The target is a hemerythrin family protein from Rhodospirillales.

Target sequence: MTPFRWRDNLSLDVPAVDKDHRHLIDLLNRLRYMALAGDDRQAVGDVLWELVQYTAEHFTREEMLMRLSGYPGYKAHRHIHDNLRQRVADLYTEYRRVPATFDVQEFYQFLADWLLMHILGEDMKIKPYVEKLAEARAA

Starting binder sequence: DKVVELLRQAFVKYFKDDEAIAETFAEAMKSAVEKDPEAAKKAFKELRDDLKYLAYYFKKGGGSSSKFFKKMYKVISSLLKELEKQ

In silico complex, binder last:
């Protein structure tokens, strides 16, 4: 498992969103270390629950910015978020029911790949609209 | 100007330890109100409804995230109350 590292090209220059992405990366790397170390089920479950919660907070913050900035792709972007919310919630529910069958390494790789592609492919599209909103006040 | 000061006071009250949230959202909300007050009110009402639901959802599940959603709900509700006076 390769660790997920922050890189400057992931920045949207939006402090709340960049902080969120860094924190999600940190949570994912905690899960990775637990999978490698063979940590107990309770500790893994706590990190998974934190991921469910923080993902919901993070998507809500992005969706707020999309609405406030008038981003025209809001509905399609929110649909992508809703799908991941549901997938993460379903996986956490499955972990609670049958933890012995839960592949922590597979979940880490899925969400790490998803987050990287989502930041670079979808979140970057929001950046010019947030910048335009800020520039309107500066004039 | 009264809206700007309300936003500053509300974010200090509810998000004093989260400079990133205060920096990002206080300015975004201020700019949105200045650009188009009626569109901003509509967006804030929709955000308030979403935040109320999420606060309730995570409170039921015992999740600490209900605190974030509740704090932002209070900021938005205070702002709407001021905007609706006008």
């Amino acid at each position: 498992m390769t660790p997920f590292r922050w890189r400057d090209n992931l920045s949207l220059d939006v402090p709340a969103v960049d902080k969120d992405h860094r924190h999600l990366i940190d949570l994912l790397n905690r899960l990775r270390y637990m999978a490698l170390a063979g940590d107990d089920r309770q500790a893994v479950g706590d990190v998974l629950w934190e991921l469910v919660q923080y993902t919901a907070e993070h998507f809500t913050r992005e969706e707020m910015l999309m609405r406030l900035s008038g981003y025209p792709g809001y509905k399609a972007h929110r649909h992508i978020h809703d799908n991941l919310r549901q997938r993460v919630a379903d996986l956490y529910t499955e972990y609670r029911r049958v933890p012995a069958t839960f592949d922590v390494q597979e979940f880490y790789q899925f969400l790490a790949d998803w987050l990287l592609m989502h930041i670079l492919g979808e979140d970057m599209k929001i950046k010019p609209y947030v910048e335009k909103l800020a520039e309107a006040r500066a004039a | 100007d009264k809206v700007v000061e309300l936003l500053r006071q509300a974010f200090v009250k509810y998000f004093k330890d989260d400079e990133a949230i205060a920096e990002t959202f206080a300015e975004a909300m201020k700019s949105a109100v200045e650009k188009d007050p009626e569109a901003a009110k509509k967006a804030f009402k929709e955000l308030r409804d979403d935040l109320k639901y999420l606060a309730y959802y995570f409170k039921k599940g015992g999740g600490s995230s209900s605190k974030f959603f509740k704090k932002m709900y209070k900021v938005i509700s205070s702002l709407l109350k001021e905007l609706e006076k006008q």

All structures and effects on binding described here are computed, and however plausible, none has been measured.

## Design 1: position 21

What does p.Ile21Ser do in the binder's second helix?

It makes no real difference to predicted binding, so the starting design remains the baseline. Ile21 lies against target Arg61, whereas the small, polar serine meets target Ala16, which binder Thr24 stops resting on. The trade suggests that the isoleucine's contact is dispensable in this setting.

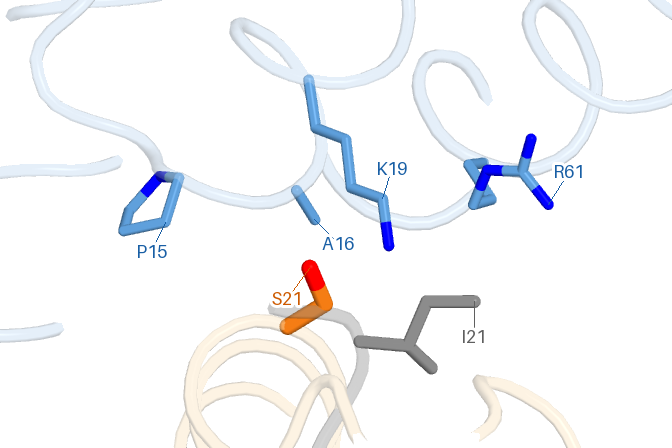
The p.Ile21Ser edit near target Pro15, Ala16, Lys19 and Arg61, with the old side chain gray, the new one orange and target residues blue. In every panel, a dashed line is a polar contact in that particular model; the discussion ignores those that don't recur across predictions.

## Design 2: position 61

How does the binder fare with p.Gly61Lys in its third helix?

The result is a predicted gain, and this design becomes the baseline. Glycine only grazes target Trp49, but lysine lies against it. A long carbon chain ending in a positive charge suits an aromatic ring, which may explain the benefit. Other contacts change too: binder Phe11 and Phe15 reach the target, while binder Ile21, Thr24 and Phe25 each give up a contact.

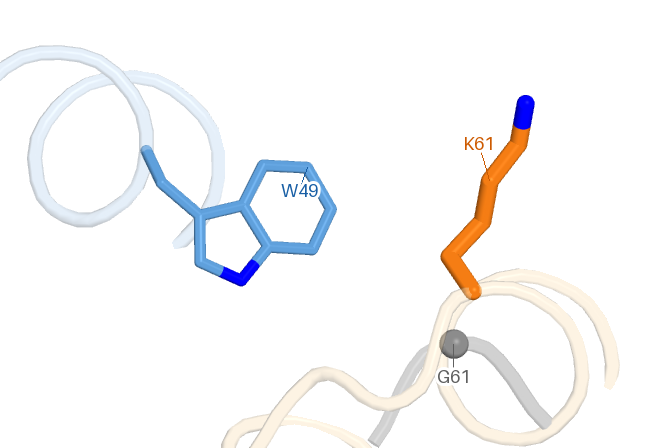
The p.Gly61Lys edit beside target Trp49.

## Design 3: position 18

What follows from p.Asp18Ala, in the loop before the binder's second helix?

A predicted loss follows, and Asp18 stays. The direct contacts do not explain it: the aspartate has no lasting partner in this baseline, and alanine just brushes target Lys19. Elsewhere, binder Phe15 leaves target Ala16 and binder Phe25 regains target Met64. Asp18 does form a salt bridge with that lysine in the starting design, so its charge may still help, or it may shape the loop.

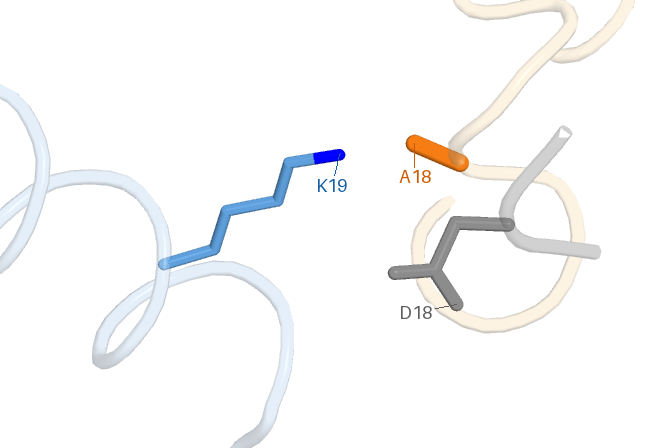
The p.Asp18Ala edit near target Lys19.

## Design 4: position 68

Does p.Phe68Leu, in the binder's fourth helix, make a difference?

Predicted binding is about level, and the baseline keeps Phe68. Both side chains rest against target Glu57. A nonpolar group of moderate size seems enough for that contact, with no evident need for an aromatic ring.

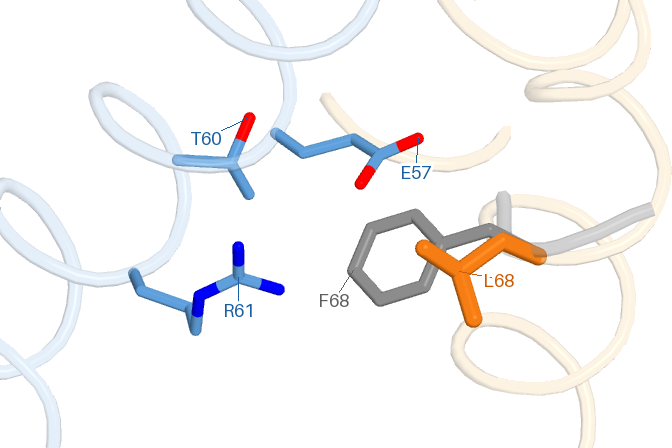
The p.Phe68Leu edit with target Glu57, Thr60 and Arg61.

## Design 5: position 43

What comes of p.Ala43Leu in the binder's third helix?

It brings a large predicted gain and is carried forward. Alanine reaches only target Arg67, while leucine spans both Arg67 and Leu68, probably covering more nonpolar surface. The binder also settles differently. Its Ala20 meets target Pro15, its Ile21 returns to target Arg61, and its Thr24 hydrogen-bonds to the backbone of target Ala16, while its Phe11 and Phe15 lose their contacts. The benefit may come from this whole rearrangement as well as from the leucine's own fit.

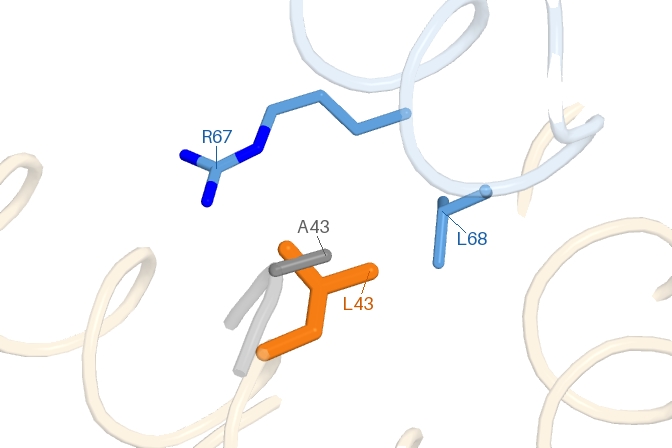
The p.Ala43Leu edit beside target Arg67 and Leu68.

## Design 6: position 63

How does p.Gly63Asn play out in the loop after the binder's third helix?

Neither a gain nor a loss is predicted, so Gly63 remains. Glycine skims target Trp49 and Gln53, and asparagine skims only the tryptophan. Binder Leu47 and Asp50 engage target Arg67, but binder Ser65 loses its hydrogen bond to target Glu57, and binder Lys30 nears the similarly charged target Arg137. These changes may offset one another.

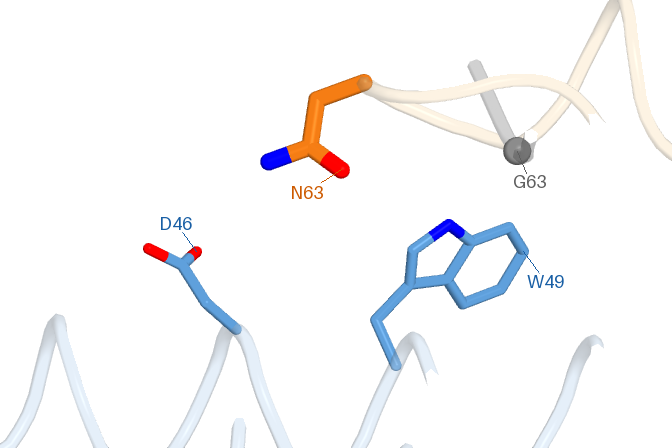
The p.Gly63Asn edit near target Asp46 and Trp49, with the old binder overlaid on the new pose.

## Design 7: position 46

What is the effect of p.Glu46Asp in the binder's third helix?

The prediction hardly moves, and the baseline is unchanged. Aspartate is one carbon shorter than glutamate, yet it makes the same salt bridge with target Arg67. The long, flexible arginine can presumably meet an acid of either length.

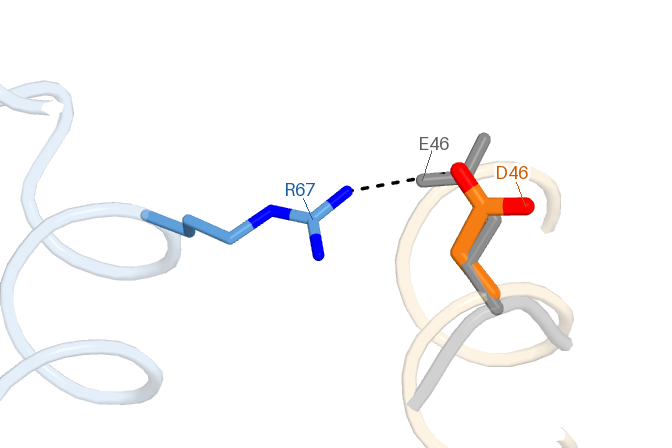
The p.Glu46Asp edit beside target Arg67.

## Design 8: position 20

Where does p.Ala20Gly, early in the binder's second helix, leave the design?

It leaves it with a large predicted loss, and Ala20 is retained. The alanine's methyl group sits against target Pro15, whereas glycine makes only a glancing contact with target Arg137. The binder moves, and its Asp18, Ile21 and Thr24 lose their links to target Lys19, Arg61 and Ala16 respectively. New contacts elsewhere do not compensate. Glycine both removes a nonpolar contact and tends to loosen helices, and either could unseat this stretch.

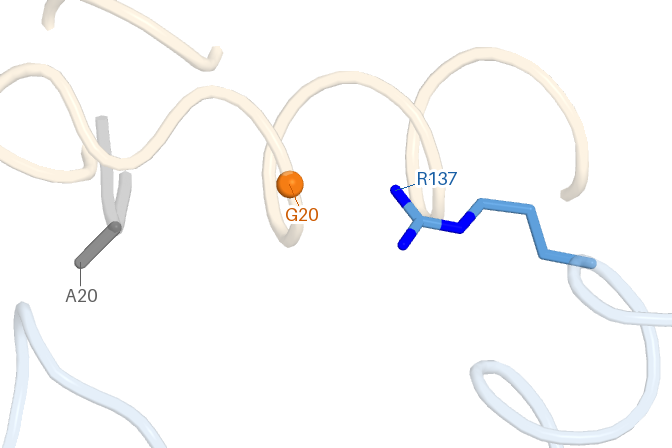
The p.Ala20Gly edit near target Arg137, with the old binder overlaid on the new pose.

## Design 9: position 29

What happens with p.Met29Thr, further along the binder's second helix?

This edit gives a predicted loss and is dropped. Methionine lies against target Leu68, which the shorter, more polar threonine scarcely reaches. The binder again changes position: its Ala20, Ile21 and Thr24 lose contacts, while its Phe11, Phe15 and Ala28 find new ones. A long nonpolar side chain here probably helps hold the helix in place.

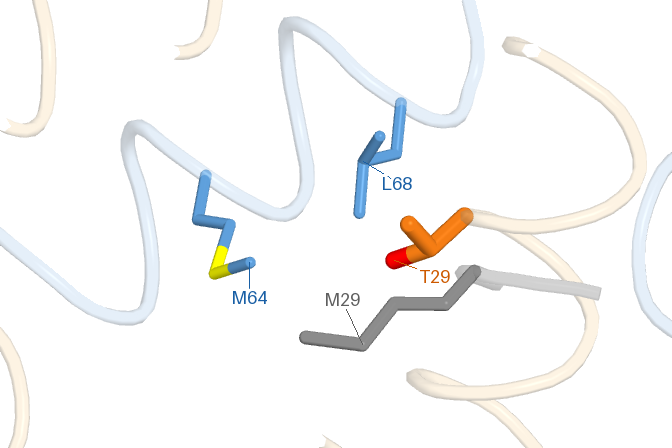
The p.Met29Thr edit with target Met64 and Leu68.

## Design 10: position 18

How does p.Asp18Pro in the binder's loop compare with the baseline?

The predicted loss is large, so the aspartate is kept. Asp18 now has a salt bridge with target Lys19, and proline makes no consistent contact at all. Binder Ile21 also parts from target Arg61, and binder Leu43 from target Leu68. Both alanine and proline remove the negative charge, a plausible shared cause, and proline's rigid backbone may distort the loop as well.

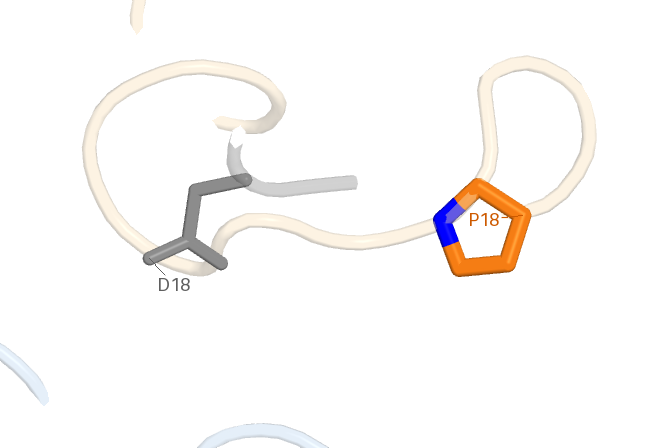
The p.Asp18Pro edit, with the old binder overlaid on the new pose and no target residue near enough to draw.

## Design 11: position 58

What does p.Phe58Trp bring to the binder's third helix?

A gain is predicted, making this design the new baseline. Phenylalanine rests on target Trp49, Gln53 and Ala56. Tryptophan keeps all of these and extends to target Val52. Its larger ring system appears to cover this mostly nonpolar patch more fully.

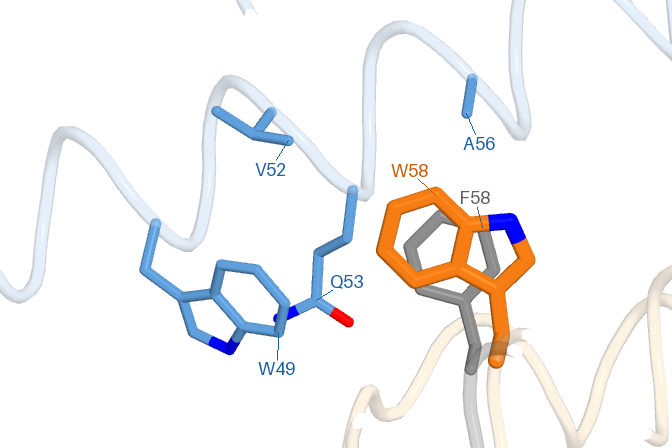
The p.Phe58Trp edit with target Trp49, Val52, Gln53 and Ala56.

## Design 12: position 64

Does p.Ser64Lys, at the start of the binder's fourth helix, change anything?

Predicted binding stays much the same, and so Ser64 is left in place. Serine hydrogen-bonds to target Gln53 through both its backbone and its side chain. Lysine preserves the backbone bond but swaps the other for a salt bridge with target Glu50. One polar interaction seems to be worth about as much as the other.

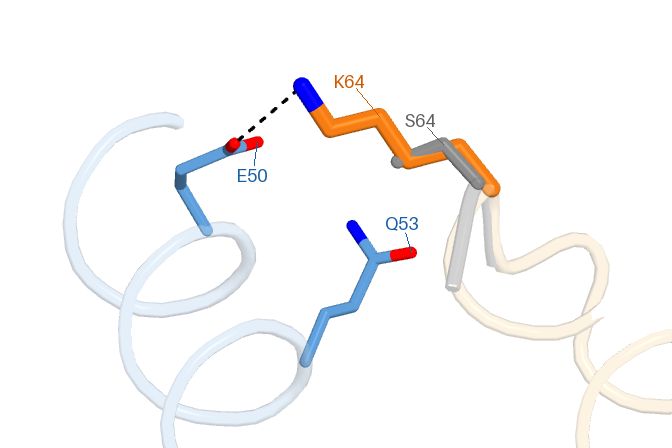
The p.Ser64Lys edit beside target Glu50 and Gln53.

## Design 13: position 72

How does the binder respond to p.Met72Ile in its fourth helix?

With a large predicted loss, so the baseline holds on to Met72. Both residues lie against target Met64, and the contacts alone do not account for the drop. One possibility is shape: isoleucine branches close to the backbone and may fit poorly where the slender, flexible methionine can adapt.

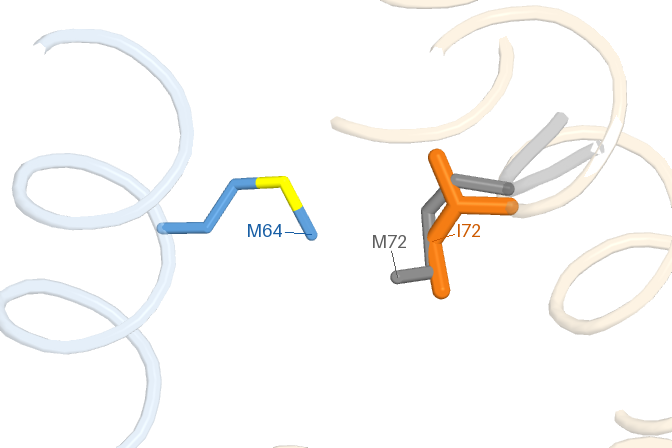
The p.Met72Ile edit beside target Met64.

## Design 14: position 35

What results from p.Lys35Leu, late in the binder's second helix?

No clear change is predicted, and the edit is not adopted. Neither side chain stays in contact with the target, so the leucine apparently has no target surface to cover. Binder Ala20 picks up target Lys19 and binder Leu47 picks up target Arg67, without evident benefit.

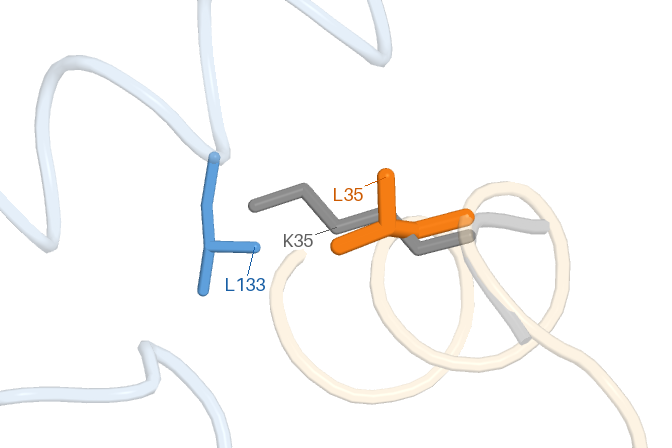
The p.Lys35Leu edit near target Leu133.

## Design 15: position 31

What about p.Ser31Gly, also in the binder's second helix?

This design is predicted to bind on a par with the baseline, which stands. Serine rests against target Leu133, and glycine all but loses that contact. Binder Ala20 and Leu47 again reach target Lys19 and Arg67. The serine's contact seems to contribute little, in contrast to the alanine's at binder position 20.

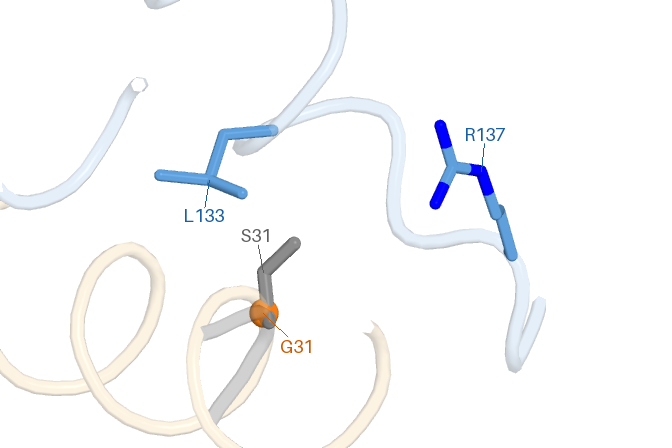
The p.Ser31Gly edit with target Leu133 and Arg137.

## Design 16: position 50

How does p.Asp50Glu turn out in the binder's third helix?

The predicted effect is negligible, and Asp50 stays. Aspartate is at the limit of its reach to target Arg67, and the longer glutamate forms a salt bridge with it. That arginine already pairs with binder Glu46, which may be why another acidic partner adds so little.

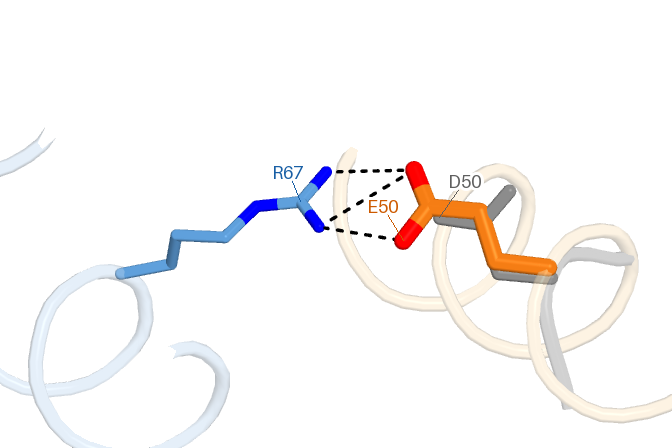
The p.Asp50Glu edit beside target Arg67.

## What the target wants

The best design overall is design 11, which combines p.Gly61Lys, p.Ala43Leu and p.Phe58Trp. It shows a large predicted gain over the start, with a confidently modelled interface.

Its sequence is: DKVVELLRQAFVKYFKDDEAIAETFAEAMKSAVEKDPEAAKKLFKELRDDLKYLAYYWKKKGGSSSKFFKKMYKVISSLLKELEKQ

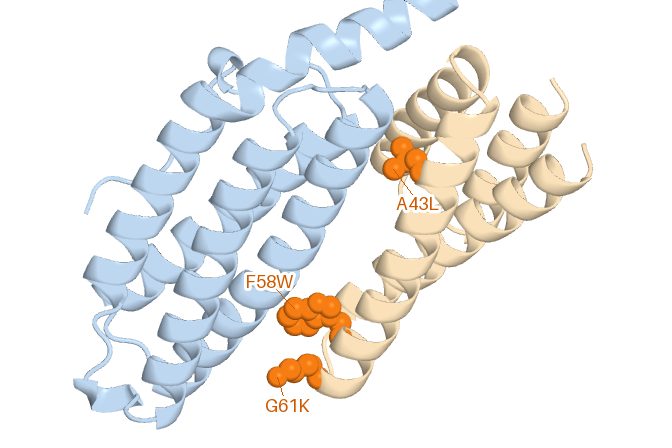
The whole final complex, with the target pale blue, the binder pale orange and the side chains that differ from the start as orange spheres.

The predictions favor fuller coverage of two patches on the target. Around target Met64, Arg67 and Leu68, they favor long nonpolar side chains: leucine at binder position 43 and methionine at 29 and 72. Binder Phe25, Phe44, Leu47 and Leu51 also line this patch, though they are untested. Around target Trp49 and Val52, they favor a large aromatic group at binder position 58 and lysine at 61.

Near target Pro15 and Lys19, the predictions favor alanine at binder position 20 and aspartate at 18. Binder Thr24, Glu27 and Ser65, also untested, supply polar links to target Ala16, Arg137 and Gln53. There appears to be latitude elsewhere, with either acid serving at binder position 46 and either leucine or phenylalanine at 68.

The binder edits to avoid, by these predictions, are glycine at 20, alanine or especially proline at 18, threonine at 29 and isoleucine at 72. Extra salt bridges from binder positions 50 and 64 bring no predicted gain, whereas each edit that is kept places a larger side chain against a nonpolar or aromatic part of the target.